Scientist: Which surface of this archaeal DUF59 domain-containing protein does the nanobody cover?

Target: MKPKKVLAVKRRLTRLIGTWKDPHTEQSLSETSQIQGLEVTETGKVNIAVVPERPHCPCCLFDLRDLRLKITQIKGVTSVEMIVTGVPAAERWTRVLNPQ

Starting nanobody: EVQLVESGGGVVQPGGSLRLSCAASGFFLDLNLNYWYRQAAGIERELIASIAVGDPIRYVKSVKGRFTISRDNSENTMYLQMNSLRAEDTGLYYCATRLLFQLENPGELHWGQGTLVTVSS

The predicted pose of the binder on its target:
């Protein structure tokens, strides 16, 4: 994938994130500290690091799952890995969010 | 190299207006999280306005309705229009950016040098 196409994927991704409503506040996802960082590779893989707003909230888990699904639908995205950190069960969250 | 350069500060009377600019280089403002902070003497820097990816805009209560943040993507420049200025708005104004498309150093802010705003009668 050419650098110009990677940039286009980044712009589509930022539009989705900027309009994604946090389930517990009126802020968009990008206004919170939940998104720790992103990467878009030349093959169209999206790596996303997140800290859930609440460590024991099924609502947060379902919201992140729905977000991951929407990211997979973005033009130019070939795969998505969502890595959870900063909560006690982070490895379990990560396993549940990224089907094999 | 990431750089932010503020300009447009100055001395103004209460009730007056100023427009601050923040010119960015080394990255695109519209792909990242952008902020205006200010710092009065003897006080910690305070967030006053933000424009995030996808353009949601937020203000703190003390400036809401008086200040307007905007971004010009073709110039890669962010602005802060300050109206109805008060003495308590005096301070150093900084633009800041949090880079979104990196996995290392989450939450790190990149700062400009600051531009001084003085509101005095």
């Amino acid at each position: 994938m050419k650098p110009k196409k990677v940039l286009a994927v980044k712009r589509r991704l930022t539009r989705l994130i900027g309009t994604w409503k946090d389930p517990h506040t009126e802020q968009s996802l990008s206004e919170t500290s939940q998104i720790q960082g992103l990467e878009v590779t030349e093959t169209g893989k999206v790596n996303i690091a997140v800290v859930p707003e609440r460590p024991h909230c099924p609502c947060c888990l379902f919201d992140l799952r729905d977000l991951r699904l929407k990211i997979t639908q973005i033009k130019g995205v070939t795969s998505v890995e969502m890595i959870v950190t900063g909560v006690p069960a982070a490895e379990r969250w990560t396993r549940v969010l990224n089907p094999q | 190299e990431v750089q932010l350069v503020e300009s447009g500060g100055g001395v103004v009377q209460p009730g007056g207006s100023l427009r601050l600019s923040c010119a960015a280089s080394g990255f695109f403002l519209d792909l990242n999280l952008n902020y205006w902070y200010r710092q009065a003497a003897g006080i910690e820097r305070e967030l006053i306005a933000s424009i995030a990816v996808g353009d949601p805009i937020r203000y703190v209560k003390s400036v809401k309705g008086r200040f307007t943040i905007s971004r010009d993507n073709s110039e890669n420049t962010m602005y802060l229009q300050m109206n109805s200025l008060r003495a308590e708005d005096t301070g150093l104004y900084y633009c800041a950016t949090r880079l979104l498309f990196q996995l290392e150093n989450p939450g790190e802010l990149h700062w400009g040098q600051g531009t001084l705003v003085t509101v005095s009668s």

Colleague: It covers one face of a helix, a short helical turn and an exposed strand edge. Every structure and binding verdict here comes from computation, not experiment. Numbering runs sequentially along each chain. CDR1 meets target Leu7, Lys10 and Arg11, CDR2 reaches target Thr14, Ser30 and Glu31, and CDR3 pairs backbones with target Leu38.

Scientist: The first trial mutates the nanobody's leucine 33 to histidine and glycine 107 to arginine. What happens?

Colleague: Leu33 rests against target Ser30, while Gly107 has no lasting partner. The calculation favors the pair, making it the working design. His33 keeps that contact, Arg107 grazes target Ser33 and Gln36, and nanobody Arg98 loses a hydrogen bond. These contacts don't clearly explain the gain.

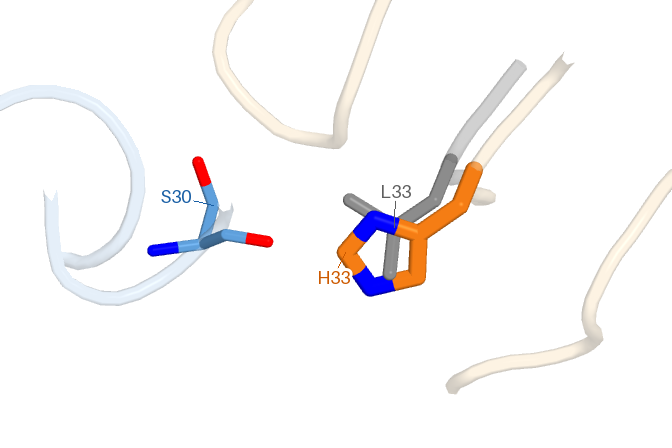
Leucine 33 to histidine beside target Ser30, with the old side chain gray, the new one orange and the target blue. These views use one predicted model apiece and draw its polar contacts as dashes; the text follows the consensus of the predictions, so the two can differ.

Scientist: And proline 56 to isoleucine?

Colleague: This CDR2 proline touches target Gly18 and Glu31. The mutation is predicted to boost binding and is kept. Ile56 lies against target Ser28 and Glu31, and nanobody Val53 gains target Ile17, so replacing the rigid proline may let the loop settle better.

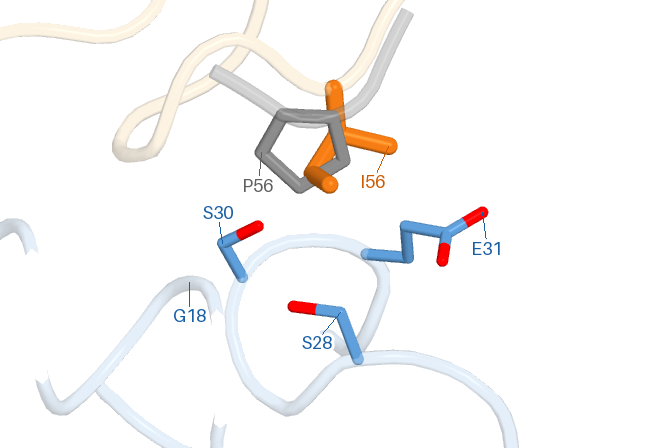
Proline 56 to isoleucine near target Gly18, Ser28 and Glu31.

Scientist: What about isoleucine 56 to arginine with leucine 100 to glutamine?

Colleague: Ile56 has those contacts, and Leu100 meets target Leu38. The modelled interface deteriorates, so the working design stands. Arg56 forms a salt bridge with target Glu31 and Gln100 hydrogen-bonds to target Thr14, but nanobody Val53 and Phe101 lose helix packing, which probably matters more.

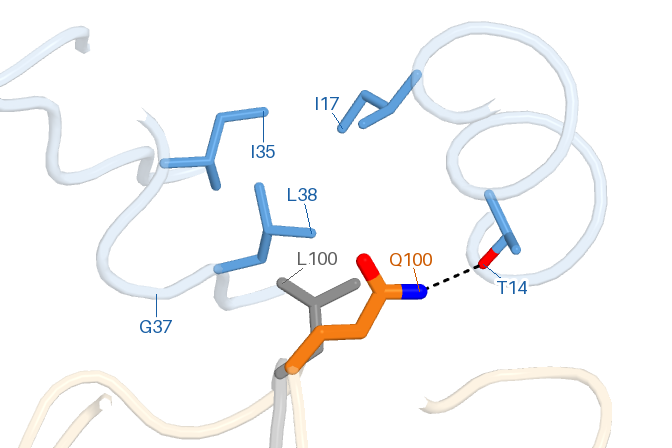
Leucine 100 to glutamine among target Thr14, Ile17 and Leu38.

Scientist: Valine 53 to threonine?

Colleague: Val53 sits against target Thr14 and Ile17. This variant is predicted to bind more weakly and is dropped. Thr53 adds a hydrogen bond to target Ser30 but loses Ile17, suggesting that a hydroxyl replaces the methyl poorly here.

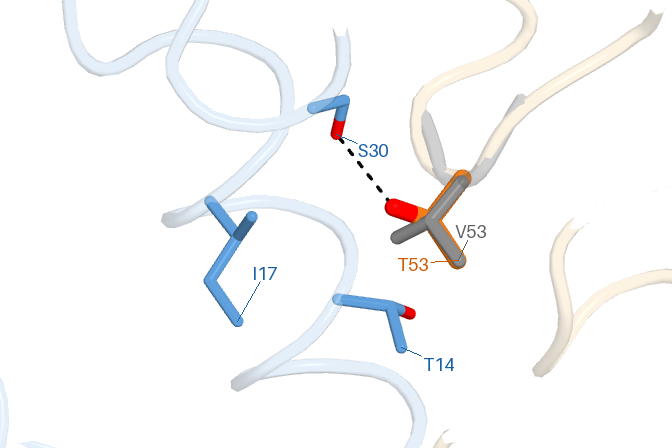
Valine 53 to threonine near target Thr14, Ile17 and Ser30.

Scientist: How do aspartate 30 to tyrosine and arginine 107 to tyrosine fare?

Colleague: Asp30 forms a salt bridge with target Arg11, and Arg107 brushes target Gln36. The calculation strongly disfavors the pair, so neither stays. Tyr107 hydrogen-bonds to that glutamine, while Tyr30 merely leans on the arginine. Losing the charge pair is the likelier cost.

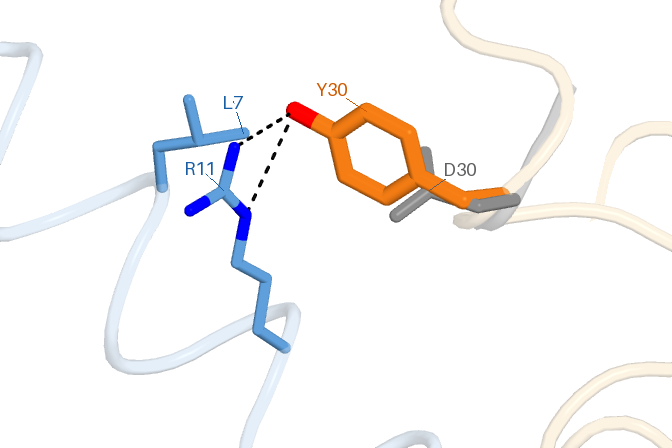
Aspartate 30 to tyrosine beside target Leu7 and Arg11.

Scientist: Phenylalanine 101 to leucine with glutamine 102 to asparagine?

Colleague: Phe101 nestles among target Lys10, Leu13, Thr14, Leu38 and Val40, and Gln102 pairs backbones with that Leu38. By the model, this variant is far less likely to bind, and it is discarded. It has no reliable placement. Leucine may underfill the pocket, though neither mutation is isolated.

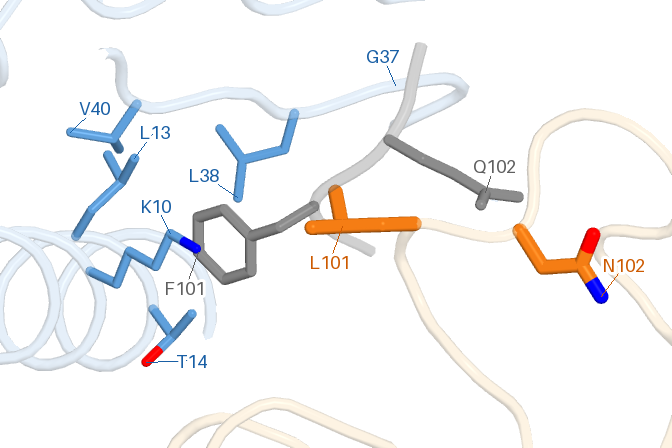
Phenylalanine 101 to leucine and glutamine 102 to asparagine near target Leu13, Leu38 and Val40.

Scientist: And phenylalanine 101 to lysine with arginine 107 to histidine?

Colleague: Phe101 fills that pocket, and Arg107 skims target Gln36. Predicted binding falls sharply, leaving the working design unchanged. The nanobody sits differently, and neither new residue holds a contact. A largely nonpolar pocket probably resists lysine's charge.

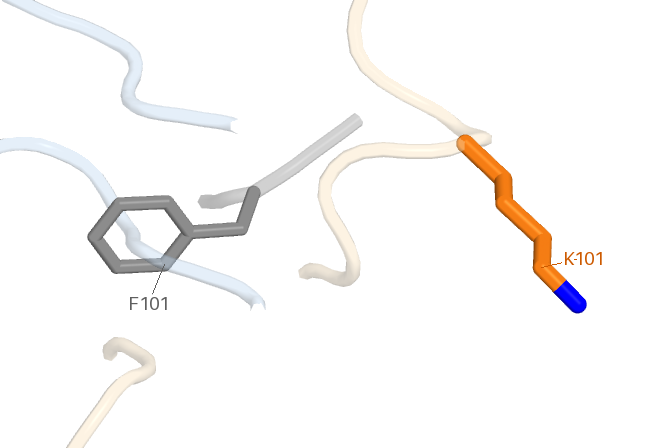
Phenylalanine 101 to lysine, with the old binder laid onto the new pose and no target residue close enough to draw.

Scientist: What of asparagine 32 to serine, alanine 52 to phenylalanine and glutamate 104 to proline?

Colleague: Only Ala52 reaches the target, grazing Ser30. The modelled interface improves, and all three join the working design. Phe52 covers target Ser30 and Glu31, and nanobody Asn105 gains a hydrogen bond to target Gln36's backbone. Ser32 and Pro104 have no lasting partners. The ring may add packing while proline shapes CDR3, but their effects can't be separated.

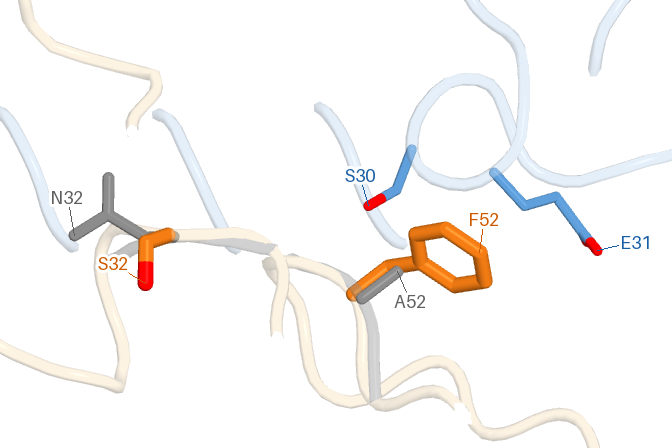
Alanine 52 to phenylalanine and asparagine 32 to serine, with target Ser30 and Glu31.

Scientist: Glycine 54 to leucine with arginine 107 to leucine?

Colleague: Gly54 lightly meets target Thr14 and Gly18, and Arg107 now hydrogen-bonds to target Gln36. The pair is predicted to diminish binding greatly and is dropped. Leu54 presses on target Arg15, Gly18 and Thr19, but neighbouring CDR2 contacts disappear, as does the bond at 107. The added bulk may push CDR2 aside.

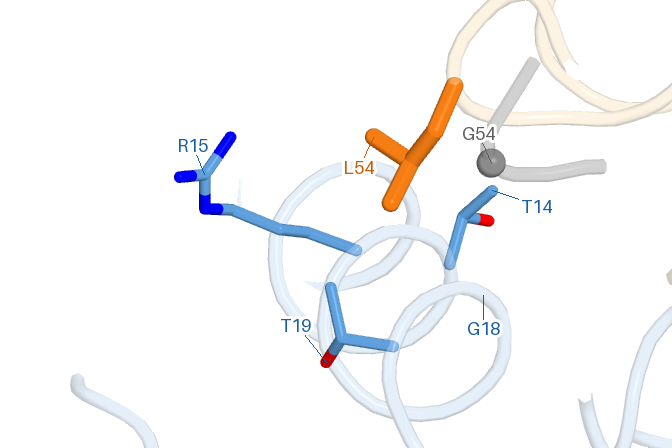
Glycine 54 to leucine against target Arg15, Gly18 and Thr19.

Scientist: Histidine 33 to methionine with phenylalanine 52 to asparagine?

Colleague: His33 brushes target Ser30, and Phe52 covers both that serine and target Glu31. The modelled interface deteriorates badly, so both originals stay. The replacements make only glancing contact, and nanobody Ile56 loses packing. Asparagine is plausibly too small to replace the ring.

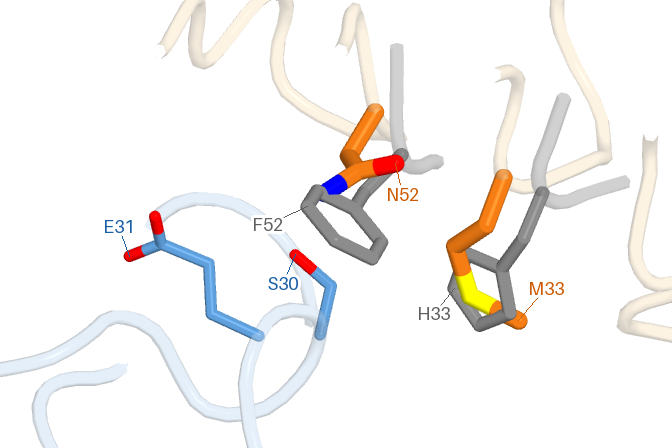
Phenylalanine 52 to asparagine and histidine 33 to methionine near target Ser30 and Glu31.

Scientist: How about valine 53 to tyrosine, phenylalanine 101 to aspartate and leucine 103 to asparagine?

Colleague: Val53 touches target Thr14, Phe101 occupies the pocket, and Leu103 spans target Gly37, Leu38, Glu39 and Asn47. The variant is predicted to bind far more weakly and is set aside. Tyr53 reaches target Ile17, but Asp101 and Asn103 scarcely engage, and nanobody Gln102 loses its backbone pairing. Stripping CDR3 of hydrophobic anchors probably dominates.

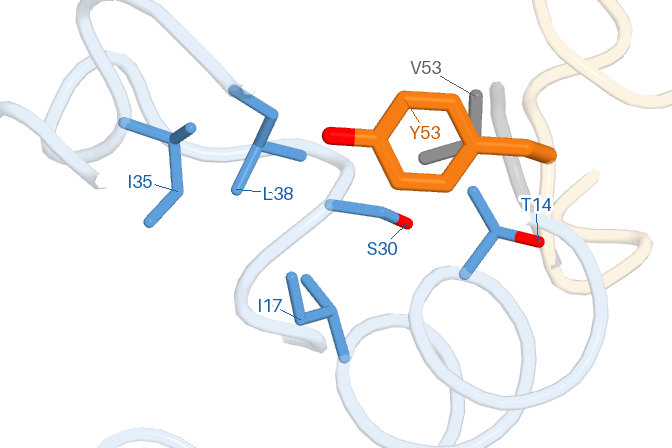
Valine 53 to tyrosine among target Thr14, Ile17 and Ser30.

Scientist: Leucine 31 to tryptophan with glycine 54 to leucine?

Colleague: Leu31 lies on target Lys10 and Arg11, and Gly54 skims the same helix. The calculation heavily disfavors this trial, and nothing is kept. No dependable arrangement emerges, so crowding against the helix is only a guess.

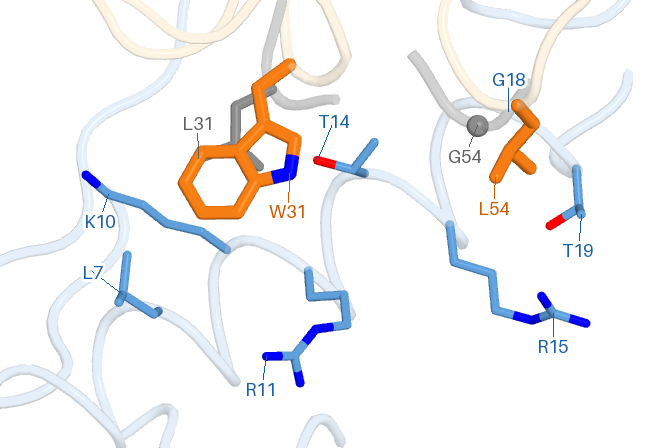
Leucine 31 to tryptophan and glycine 54 to leucine along target Lys10, Arg11, Thr14 and Gly18.

Scientist: And leucine 31 to tryptophan with glutamine 102 to leucine and arginine 107 to glutamate?

Colleague: The originals touch the target's helix, Leu38 and Gln36, respectively. The model makes binding much less likely, so the working design holds. Again the placement is uncertain. Tryptophan is shared with the previous trial, which makes it suspect without proving it responsible.

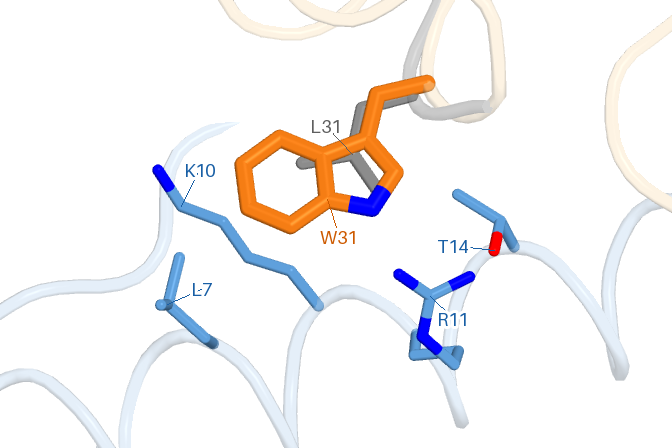
Leucine 31 to tryptophan near target Leu7, Lys10, Arg11 and Thr14.

Scientist: Histidine 33 to leucine with valine 53 to threonine?

Colleague: His33 grazes target Ser30, and Val53 rests on target Thr14. Predicted binding drops steeply, and the pair is discarded. Thr53 adds hydrogen bonds to both target residues and Leu33 stays peripheral, while nanobody Ile56 and Leu100 lose packing. Polar bonds again seem poor compensation.

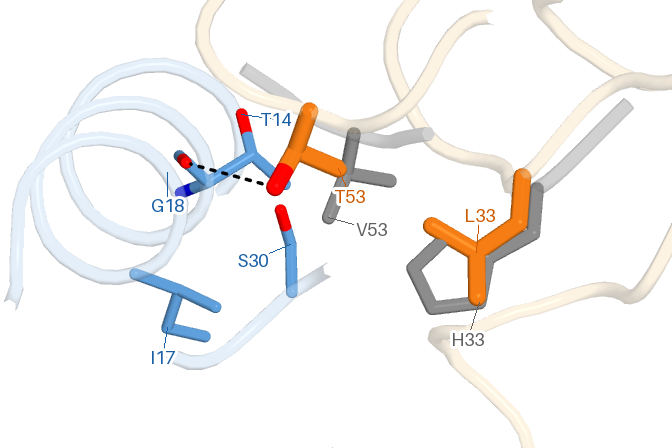
Valine 53 to threonine and histidine 33 to leucine near target Thr14 and Ser30.

Scientist: Aspartate 30 to serine with phenylalanine 101 to lysine?

Colleague: Asp30 pairs with target Arg11, and Phe101 sits between helix and strand. This variant is far less likely to bind, by the model, and goes no further. Its position is unresolved, plausibly because both the salt bridge and the aromatic anchor are gone.

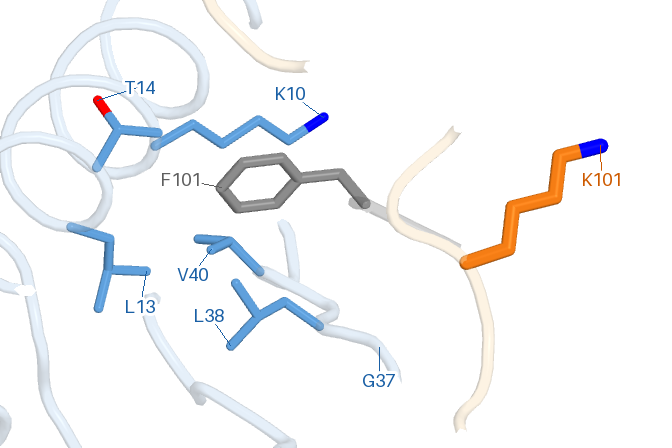
Phenylalanine 101 to lysine, laid onto the earlier design's pose, near target Leu13, Leu38 and Val40.

Scientist: What does phenylalanine 52 to arginine do?

Colleague: Phe52 lies across target Ser30 and Glu31. Predicted binding is essentially unchanged, and phenylalanine stays. Arg52 preserves both contacts and hydrogen-bonds to the serine's backbone, so reach may matter more than aromaticity.

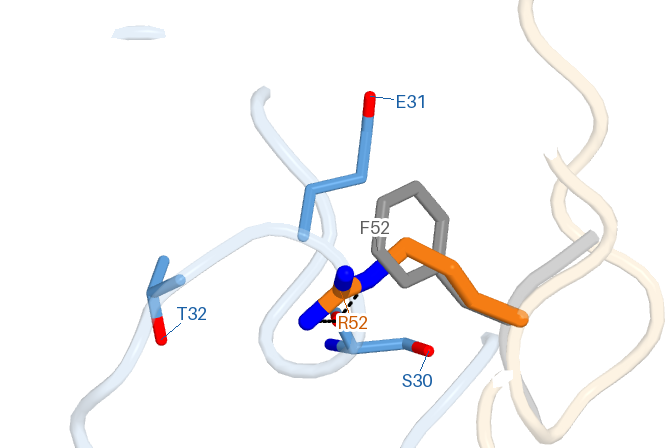
Phenylalanine 52 to arginine beside target Ser30, Glu31 and Thr32.

Scientist: Arginine 58 to asparagine, leucine 100 to valine and phenylalanine 101 to tyrosine?

Colleague: Arg58 forms a salt bridge with target Glu31, Leu100 meets target Leu38, and Phe101 fills the pocket. The calculation disfavors the set, which is dropped. Val100 keeps its contacts and Tyr101 hydrogen-bonds to target Lys10 and Thr14, but Asn58 loses the bridge. That loss, or the hydroxyl disturbing the pocket, could be responsible.

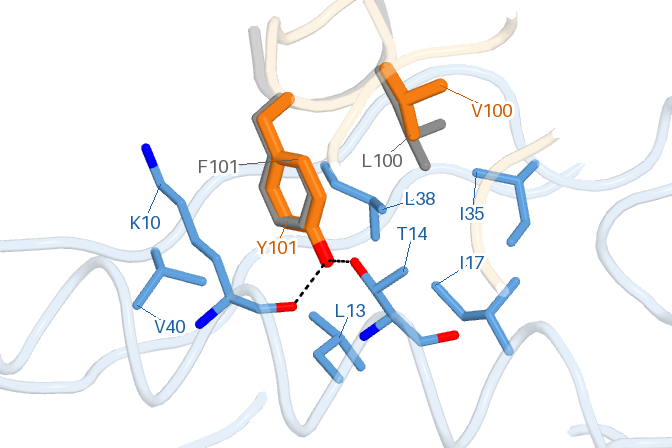
Phenylalanine 101 to tyrosine and leucine 100 to valine among target Lys10, Thr14 and Leu38.

Scientist: And aspartate 30 to glutamine with glycine 54 to lysine?

Colleague: Asp30 bridges to target Arg11, and Gly54 lies by target Thr14 and Gly18. The mutations are predicted to diminish binding severely and aren't kept. No trustworthy placement results. Removing an acid and adding a base beside target Arg11 and Arg15 may create repulsion.

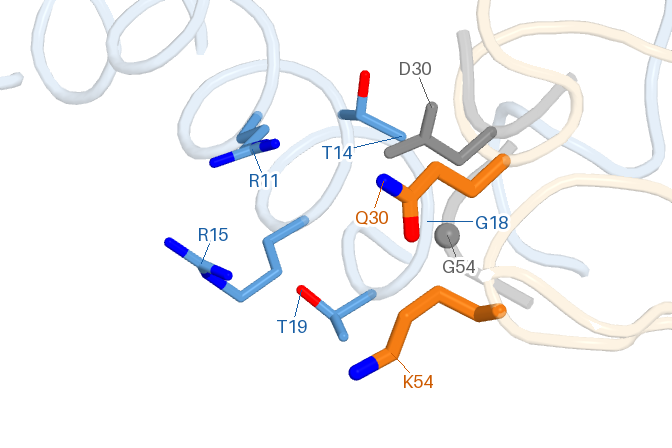
Glycine 54 to lysine and aspartate 30 to glutamine near target Arg11, Arg15 and Gly18.

Scientist: Which design comes out best overall?

Colleague: The working design from the eighth trial, predicted to bind far more tightly than the start. It carries Ser32, His33, Phe52, Ile56, Pro104 and Arg107.

Final nanobody: EVQLVESGGGVVQPGGSLRLSCAASGFFLDLSHNYWYRQAAGIERELIASIFVGDIIRYVKSVKGRFTISRDNSENTMYLQMNSLRAEDTGLYYCATRLLFQLPNPRELHWGQGTLVTVSS

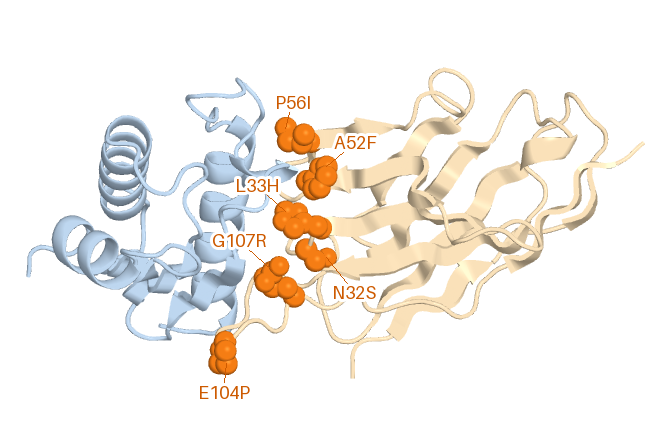
The final complex, with the target pale blue, the binder pale orange and side chains that differ from the start as orange spheres.

Scientist: So what does this target want from a binder?

Colleague: The predictions favor a hydrophobic CDR3 anchor: Phe101 between helix and strand, Leu100 and Leu103 alongside, and backbone bonds from positions 100 and 102 to target Leu38. Around it, they favor complementary charges, with nanobody Asp30 facing target Arg11 and nanobody Arg58 facing target Glu31.

In CDR2, they favor a large side chain at 52, whether phenylalanine or arginine, and nonpolar valine and isoleucine at 53 and 56. They argue against charge at 101, extra bulk at 31 or 54, and trading packing for hydrogen bonds. The preferences at 52, 53 and 56 have support from single mutations, while the rest are inferred from combinations and are less certain.